Scientist: The target is a DUF115 domain-containing protein from Actinomycetes, possibly just one domain of it: MEVNDFYWYSRQITDQLAPKISPKYRPIVLASGGAGAWDLAIPILVGALSKEDVVITTAEKDALRELMEFRREPLTYLEQIRTSD

The starting nanobody, numbered sequentially along its chain, is: QVQLVESGGGLVQAGGSLRLSCAASERLSDNTVVGWFRQAPGKEREFVAAIYLGDGSTDYADSVKGRFTISRDNNKNTISLQMNSLKPEDTAVYYCAAVDIFSITDVFDPYKHWGQGTQVTVSS

Backbone model:
Amino acid sequence: MEVNDFYWYSRQITDQLAPKISPKYRPIVLASGGAGAWDLAIPILVGALSKEDVVITTAEKDALRELMEFRREPLTYLEQIRTSD
Amino acid sequence: QVQLVESGGGLVQAGGSLRLSCAASERLSDNTVVGWFRQAPGKEREFVAAIYLGDGSTDYADSVKGRFTISRDNNKNTISLQMNSLKPEDTAVYYCAAVDIFSITDVFDPYKHWGQGTQVTVSS
């Protein structure tokens, strides 16, 4: 994965998953992405999904894992997220 | 340190309106999200509305969507919450808080500093 791919996929998965988190976290995730700080937006999105026990697809979780691994972020909270399929 | 002071609370009849203000002690940067929260007695503090100062985008709790409007006064360090069609269940102490998105230290609890709040009481 190249840096431009990281920004593109981060935007796509955030647009897809932000509607599933509450407005407690959503404005902060969207503001971080809007500022171009995807390295901040993705961990916040993962934390919110985990904290709020949001169920996502395996494909969505795999996309998030790839982004977190590209940034060398810990996967602890990501692996706690339950999948629907 | 930026300090936030809430004002504009009061007693109002159901169906009425109030406008709350959140005054900042210094200019808030465009990297700031300002949120309004409320807490009724014996309940946890809950999110009401937020505005991102970078692009003016807003978000609302479902219980207030369509009735409340958050906005920024461009000539002041003030964030307002216009509350219309008030209901007894809106009775609470209302708090504002701000977070700079580049200064978050706890992803799960990004709003760390709270004012003393302003009481809103809606009678039937």
């Amino acid at each position: 994965m190249e840096v431009n791919d990281f920004y593109w996929y981060s935007r796509q998965i955030t647009d897809q998953l932000a509607p599933k988190i509450s407005p407690k976290y959503r404005p902060i995730v969207l503001a971080s992405g809007g500022a171009g700080a995807w390295d901040l937006a993705i961990p916040i999105l993962v934390g919110a999904l985990s904290k709020e026990d949001v169920v996502i697809t395996t494909a969505e979780k795999d996309a998030l894992r790839e982004l977190m691994e590209f940034r060398r972020e810990p996967l602890t909270y990501l692996e706690q997220i339950r999948t629907s399929d | 340190q930026v300090q936030l002071v809430e004002s504009g609370g009061g007693l109002v009849q159901a169906g009425g309106s109030l406008r709350l203000s959140c005054a900042a002690s210094e200019r808030l940067s465009d990297n700031t999200v300002v949120g309004w929260f409320r807490q009724a007695p014996g309940k946890e503090r809950e999110f009401v509305a937020a505005i991102y100062l970078g692009d003016g985008s807003t978000d609302y709790a479902d219980s207030v969507k369509g009735r409340f409007t958050i906005s920024r006064d461009n000539n002041k360090n003030t964030i307002s919450l216009q509350m219309n069609s008030l209901k007894p269940e809106d009775t609470a102490v209302y708090y504002c808080a701000a977070v700079d998105i580049f200064s978050i230290t706890d992803v799960f609890d990004p709003y760390k500093h709270w004012g003393q709040g302003t009481q809103v009481t809606v009678s039937s």

Colleague: Every structure and outcome here is a computed prediction rather than a measurement.

Scientist: The first round makes two changes in the binder's CDR3, I101V and F102M. How does it fare?

Colleague: It ranks higher and becomes the working design. I101 lies against the target's A31, and the shorter valine reaches both A31 and S32. F102 covers the target's A35, A37 and L40, while methionine keeps the two alanines and lets go of L40. Smaller or more flexible side chains may settle more easily on this helix, but this round cannot tell us which change helps.

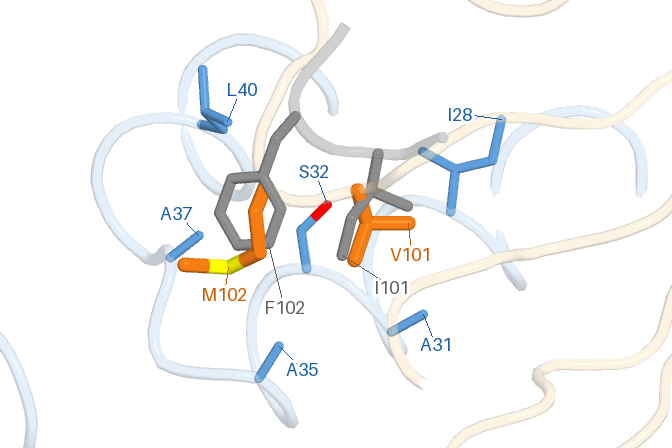
I101V and F102M near the target's A31, S32, A35, A37 and L40, with old side chains gray, new ones orange and target residues blue. The close-ups each come from a single predicted structure, whose polar contacts are dashed; the text follows the consensus of the predictions, so the two can differ.

Scientist: What about P110F, further along CDR3?

Colleague: That ranks higher too, so we carry it forward. Proline touches only the target's I28. Phenylalanine keeps that contact and extends to Y25, probably burying more of the nonpolar surface that these two residues present on the same side of their helix.

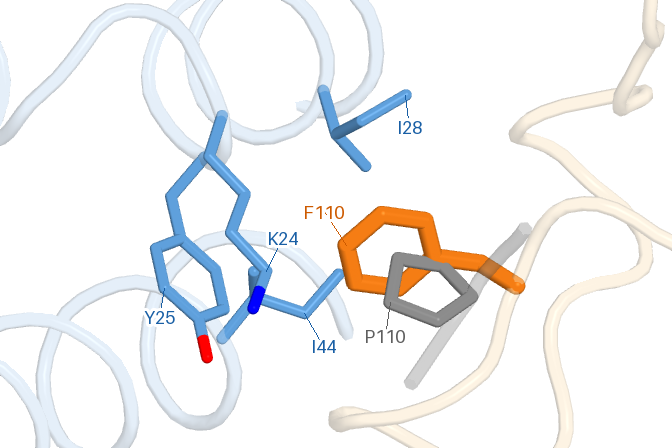
P110F beside the target's K24, Y25, I28 and I44.

Scientist: And its neighbor in the binder, with Y111M?

Colleague: The design ranks far lower, and we keep tyrosine. Y111 rests on the target's I28, whereas the methionine variant has no reliable predicted placement on the target. Methionine is hydrophobic but lacks a flat, rigid ring, which may matter for covering I28 or supporting the loop. That one contact doesn't explain so large a drop.

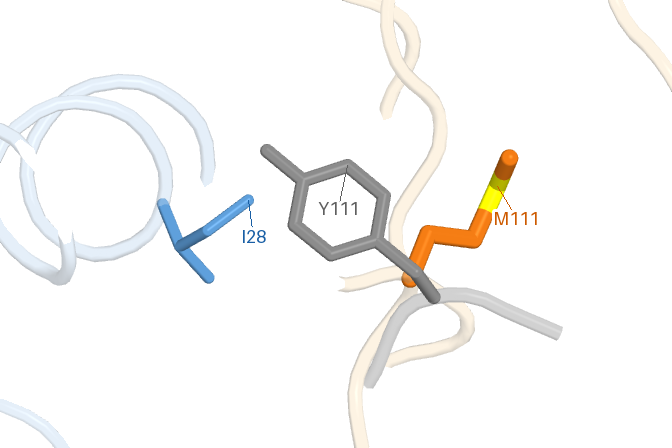
Y111M with the target's I28.

Scientist: What does V107I do in CDR3?

Colleague: It ranks about level with the working design, so valine stays. V107 sits against the target's P43 and I44, and isoleucine touches only I44. Both side chains are branched and nonpolar, and the extra carbon seems to offer no advantage here.

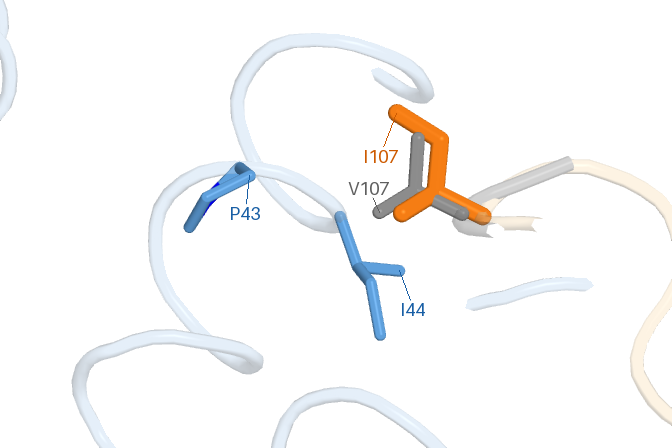
V107I next to the target's P43 and I44.

Scientist: Suppose the same loop loses a carbon, with I104V.

Colleague: Then it ranks lower, and I104 remains. In the working design, isoleucine packs against the target's I44, but valine only grazes I44 and L40. Nonpolar contacts depend on close approach, so the shorter side chain probably leaves a gap.

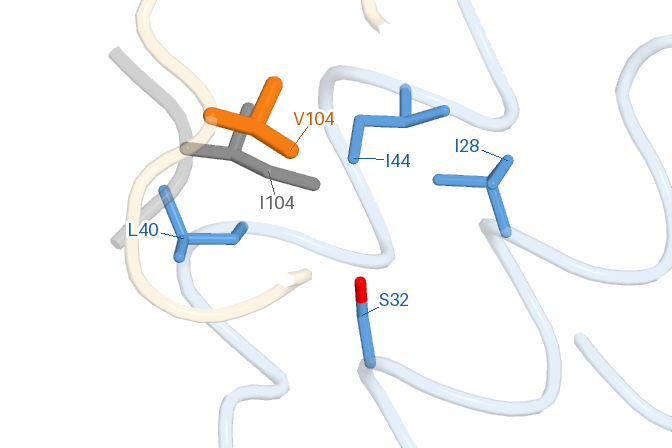
I104V among the target's I28, S32, L40 and I44.

Scientist: How does F110W compare?

Colleague: It ranks lower, leaving phenylalanine in place. Tryptophan keeps the contacts with the target's Y25 and I28 and adds I44 and A48. The surroundings shift as well: the binder's V33 gains the target's P27, and its V99 gains I28, while its V107 trades P43 and I44 for G47. My inference is that the larger ring pushes CDR3 out of a better fit. Touching more residues doesn't guarantee better packing.

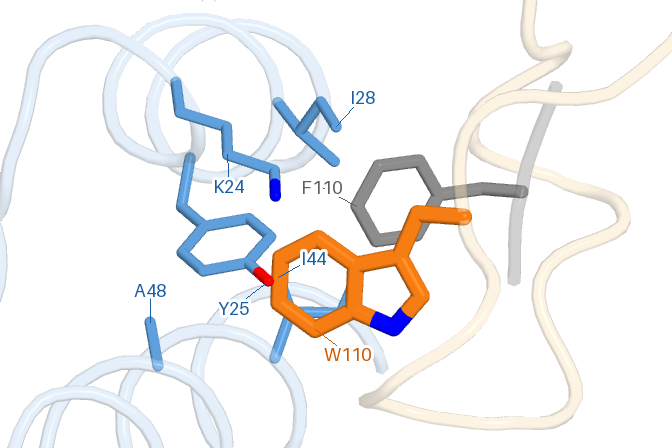
F110W with the target's K24, Y25, I28, I44 and A48.

Scientist: What happens with a charge at binder position 111, Y111R?

Colleague: This one ranks far lower and is set aside. Tyrosine's contact with the target's I28 gives way to a complex too uncertain to interpret. A charged group is a poor partner for isoleucine, but uncharged methionine also fares badly, so losing the tyrosine itself is the likelier shared cause.

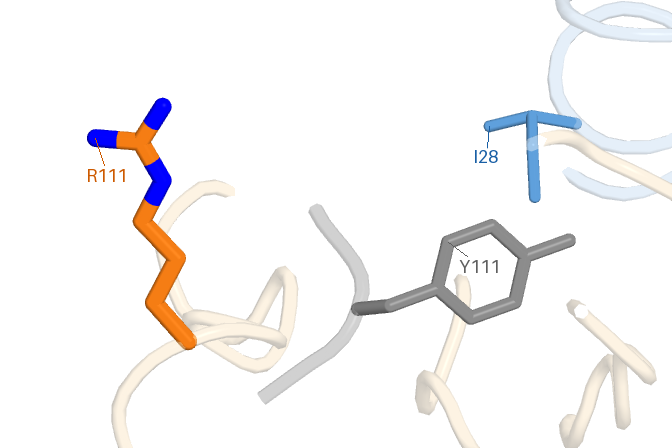
Y111R laid onto the earlier design's pose, near the target's I28.

Scientist: And the CDR3 pair F108W and Y111G?

Colleague: Together they rank far lower, and neither is kept. Beforehand, F108 lies against the target's G47, K51 and Y77, and Y111 against I28. Afterward there is no dependable pose. Glycine removes the side chain at a position already shown to be sensitive, which could account for the whole drop, so we can't judge tryptophan at 108 separately.

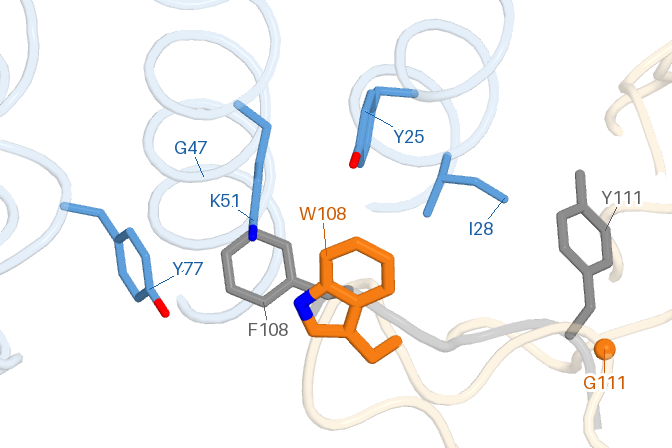
F108W and Y111G laid onto the earlier design's pose, with the target's Y25, I28, G47, K51 and Y77.

Scientist: Over in CDR1, how does V33I do?

Colleague: It ranks lower, so we stay with valine. V33 contacts the target's I28, and isoleucine adds P27 and A31. The binder's V101 also gains a backbone hydrogen bond to the target's S32. Those gains don't explain the result, though the extra bulk might crowd a spot close to the helix.

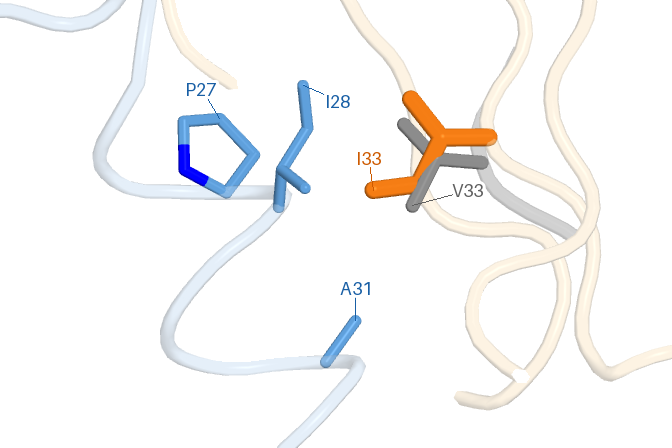
V33I facing the target's P27, I28 and A31.

Scientist: What about D59L in CDR2?

Colleague: The variant ranks far lower, and aspartate stays. D59 lies against the target's P23 and P27 and forms a salt bridge with R26. With leucine, the prediction finds no trustworthy arrangement of the two proteins. Leucine is similar in size but can neither pair with a charge nor form side-chain hydrogen bonds, suggesting that this spot needs a polar partner.

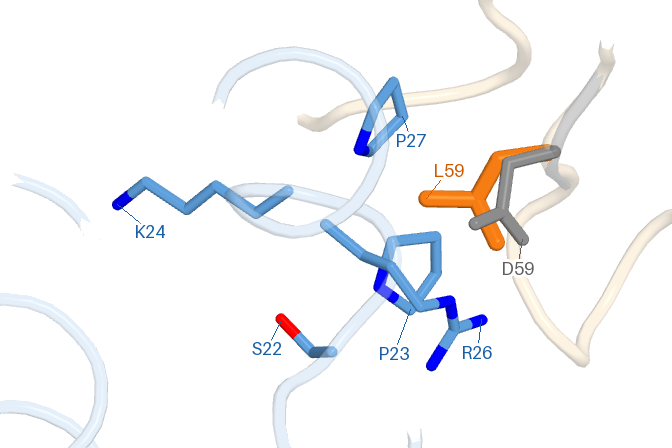
D59L laid onto the earlier design's pose, near the target's S22, P23, K24, R26 and P27.

Scientist: Suppose V101I restores the binder's original residue.

Colleague: That ranks lower, so V101 is retained. Valine touches the target's A31 and S32, and isoleucine again touches only A31. Since M102 is unchanged, this isolates a preference for valine, perhaps because it nestles closer to those small residues. Whether methionine helps at 102 remains open.

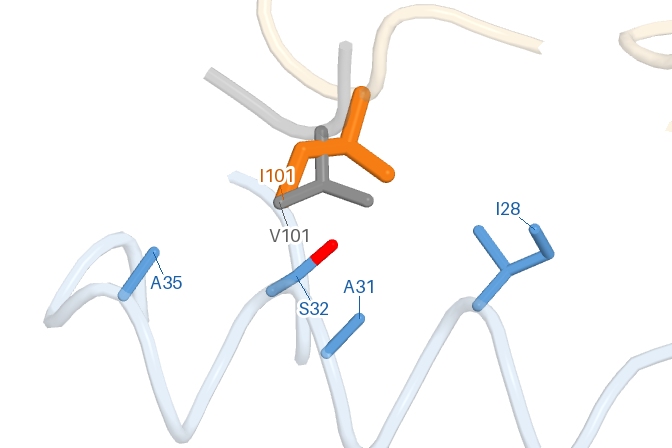
V101I beside the target's I28, A31, S32 and A35.

Scientist: What comes of N31Y in the binder's CDR1?

Colleague: It ranks higher and joins the working design. Asparagine only brushes the target's A35, while tyrosine packs against it. Alanine's small methyl group leaves room for a broad ring, which plausibly turns a marginal contact into a useful one.

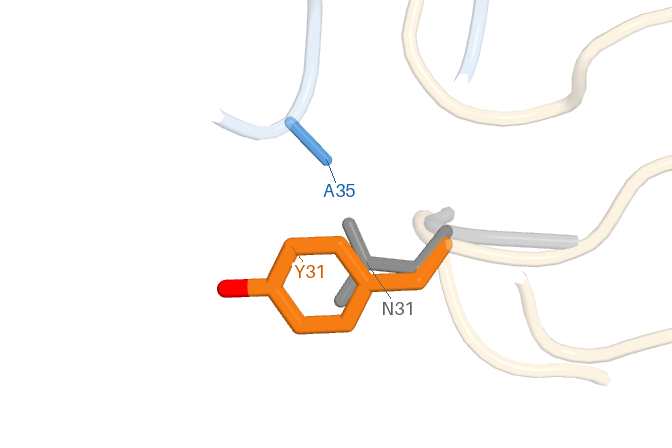
N31Y with the target's A35.

Scientist: How about F108I by itself?

Colleague: On its own it ranks far lower, and we keep F108. Phenylalanine spans the target's G47, K51 and Y77, while isoleucine holds G47 and Y77 but loses K51. A flat ring can lie over the helix where glycine leaves it open and meet the carbon chain of lysine. A shorter, branched side chain probably can't fill that space in the same way.

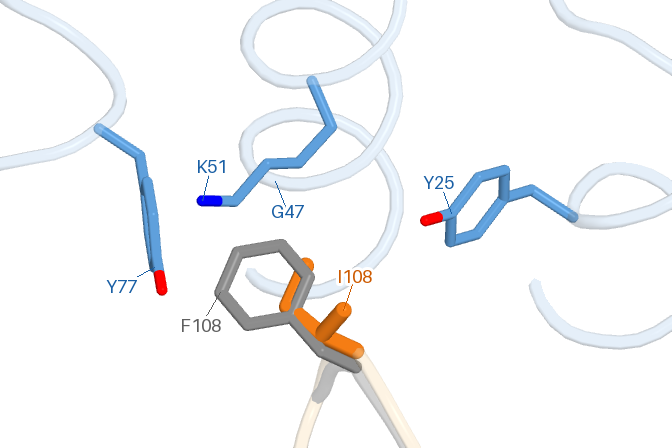
F108I near the target's Y25, G47, K51 and Y77.

Scientist: And a ring at binder position 104, I104F?

Colleague: I104F ranks far lower, so isoleucine stays. Either residue contacts the target's I44, but with phenylalanine the binder's V107 loses P43 and I44, and its D59 loses P27. Its V99 gains the target's I28. The ring appears to disturb packing well beyond its own site. With valine also ranking lower, this position seems to need a close match in size and shape.

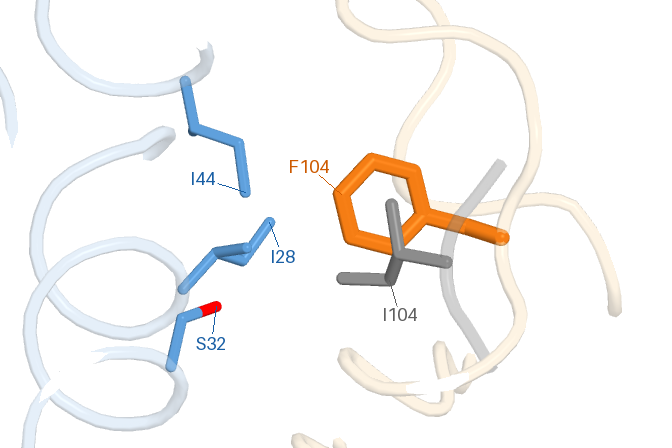
I104F with the target's I28, S32 and I44.

Scientist: Where does Y52I, in CDR2, come out?

Colleague: It ranks higher, and we adopt it. Tyrosine contacts only the target's A31, whereas isoleucine fits against P27, L30 and A31. The binder's V33 now reaches the target's P27 too. A compact, branched side chain seems to suit this nonpolar stretch of helix better than a long ring, possibly letting its neighbors draw closer.

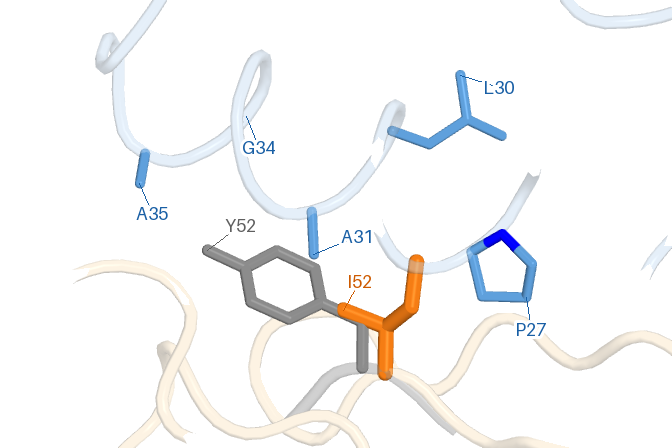
Y52I alongside the target's P27, L30, A31, G34 and A35.

Scientist: What does D59S do in the same loop?

Colleague: It ranks lower, and D59 is kept. Serine still touches the target's P23 and forms a hydrogen bond to its backbone, but the P27 contact and the R26 salt bridge are gone. Elsewhere, the binder's F37 gains the target's K24, and its V99 and V101 gain I28. The drop is milder than with leucine, consistent with a polar group partly making up for the lost charge pair.

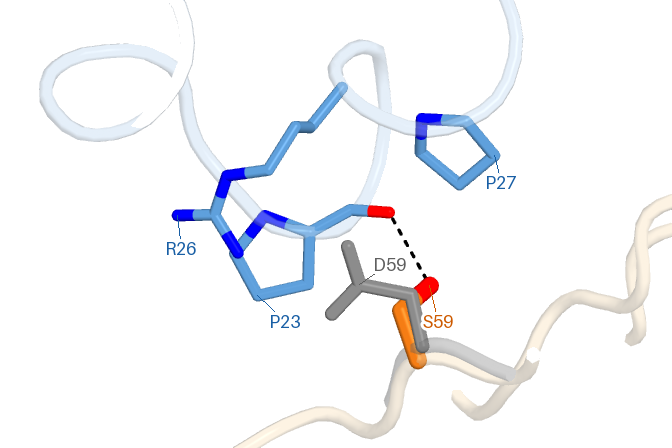
D59S near the target's P23, R26 and P27.

Scientist: Which design is best overall?

Colleague: The one carrying N31Y, Y52I, I101V, F102M and P110F. It ranks far higher than the start, and its interface is predicted with confidence. Its sequence is: QVQLVESGGGLVQAGGSLRLSCAASERLSDYTVVGWFRQAPGKEREFVAAIILGDGSTDYADSVKGRFTISRDNNKNTISLQMNSLKPEDTAVYYCAAVDVMSITDVFDFYKHWGQGTQVTVSS

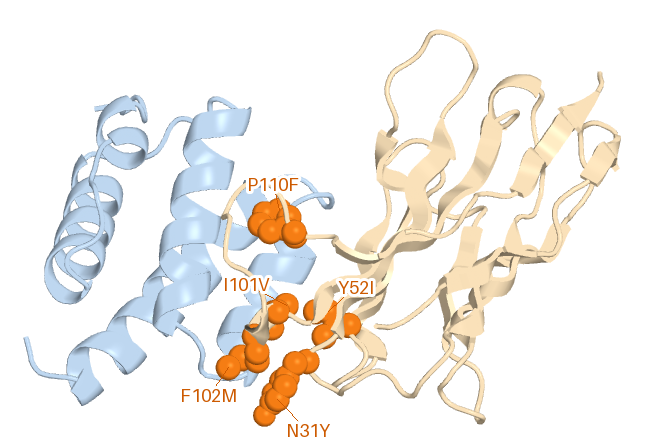
The whole final complex, with the target pale blue, the binder pale orange and the side chains that differ from the start as orange spheres.

Scientist: So what does this target want from a binder?

Colleague: The predictions favor closely fitted nonpolar side chains on its helices, plus one charge pair. Aromatic residues suit four binder positions: Y31 on the target's A35, F108 across G47, K51 and Y77, F110 on Y25, I28 and I44, and Y111 on I28.

Between them, branched side chains are favored. The binder's V33, I52 and V101 cover the target's helix from P27 to S32, while its I104 and V107 meet I44, with isoleucine also tolerated at 107. The binder's D59 supplies the negative charge opposite the target's R26. Its framework F47 on the target's P23 and K24, its A50 on P27 and its M102 on A37 complete the interface, though none is tested alone.

The predictions argue most strongly against replacing the binder's Y111, swapping the ring at 108 for isoleucine, putting leucine at 59 or placing a ring at 104. They also disfavor serine at 59, valine at 104, and extra bulk at 33, 101 or 110 beyond the residues kept, even where it adds contacts.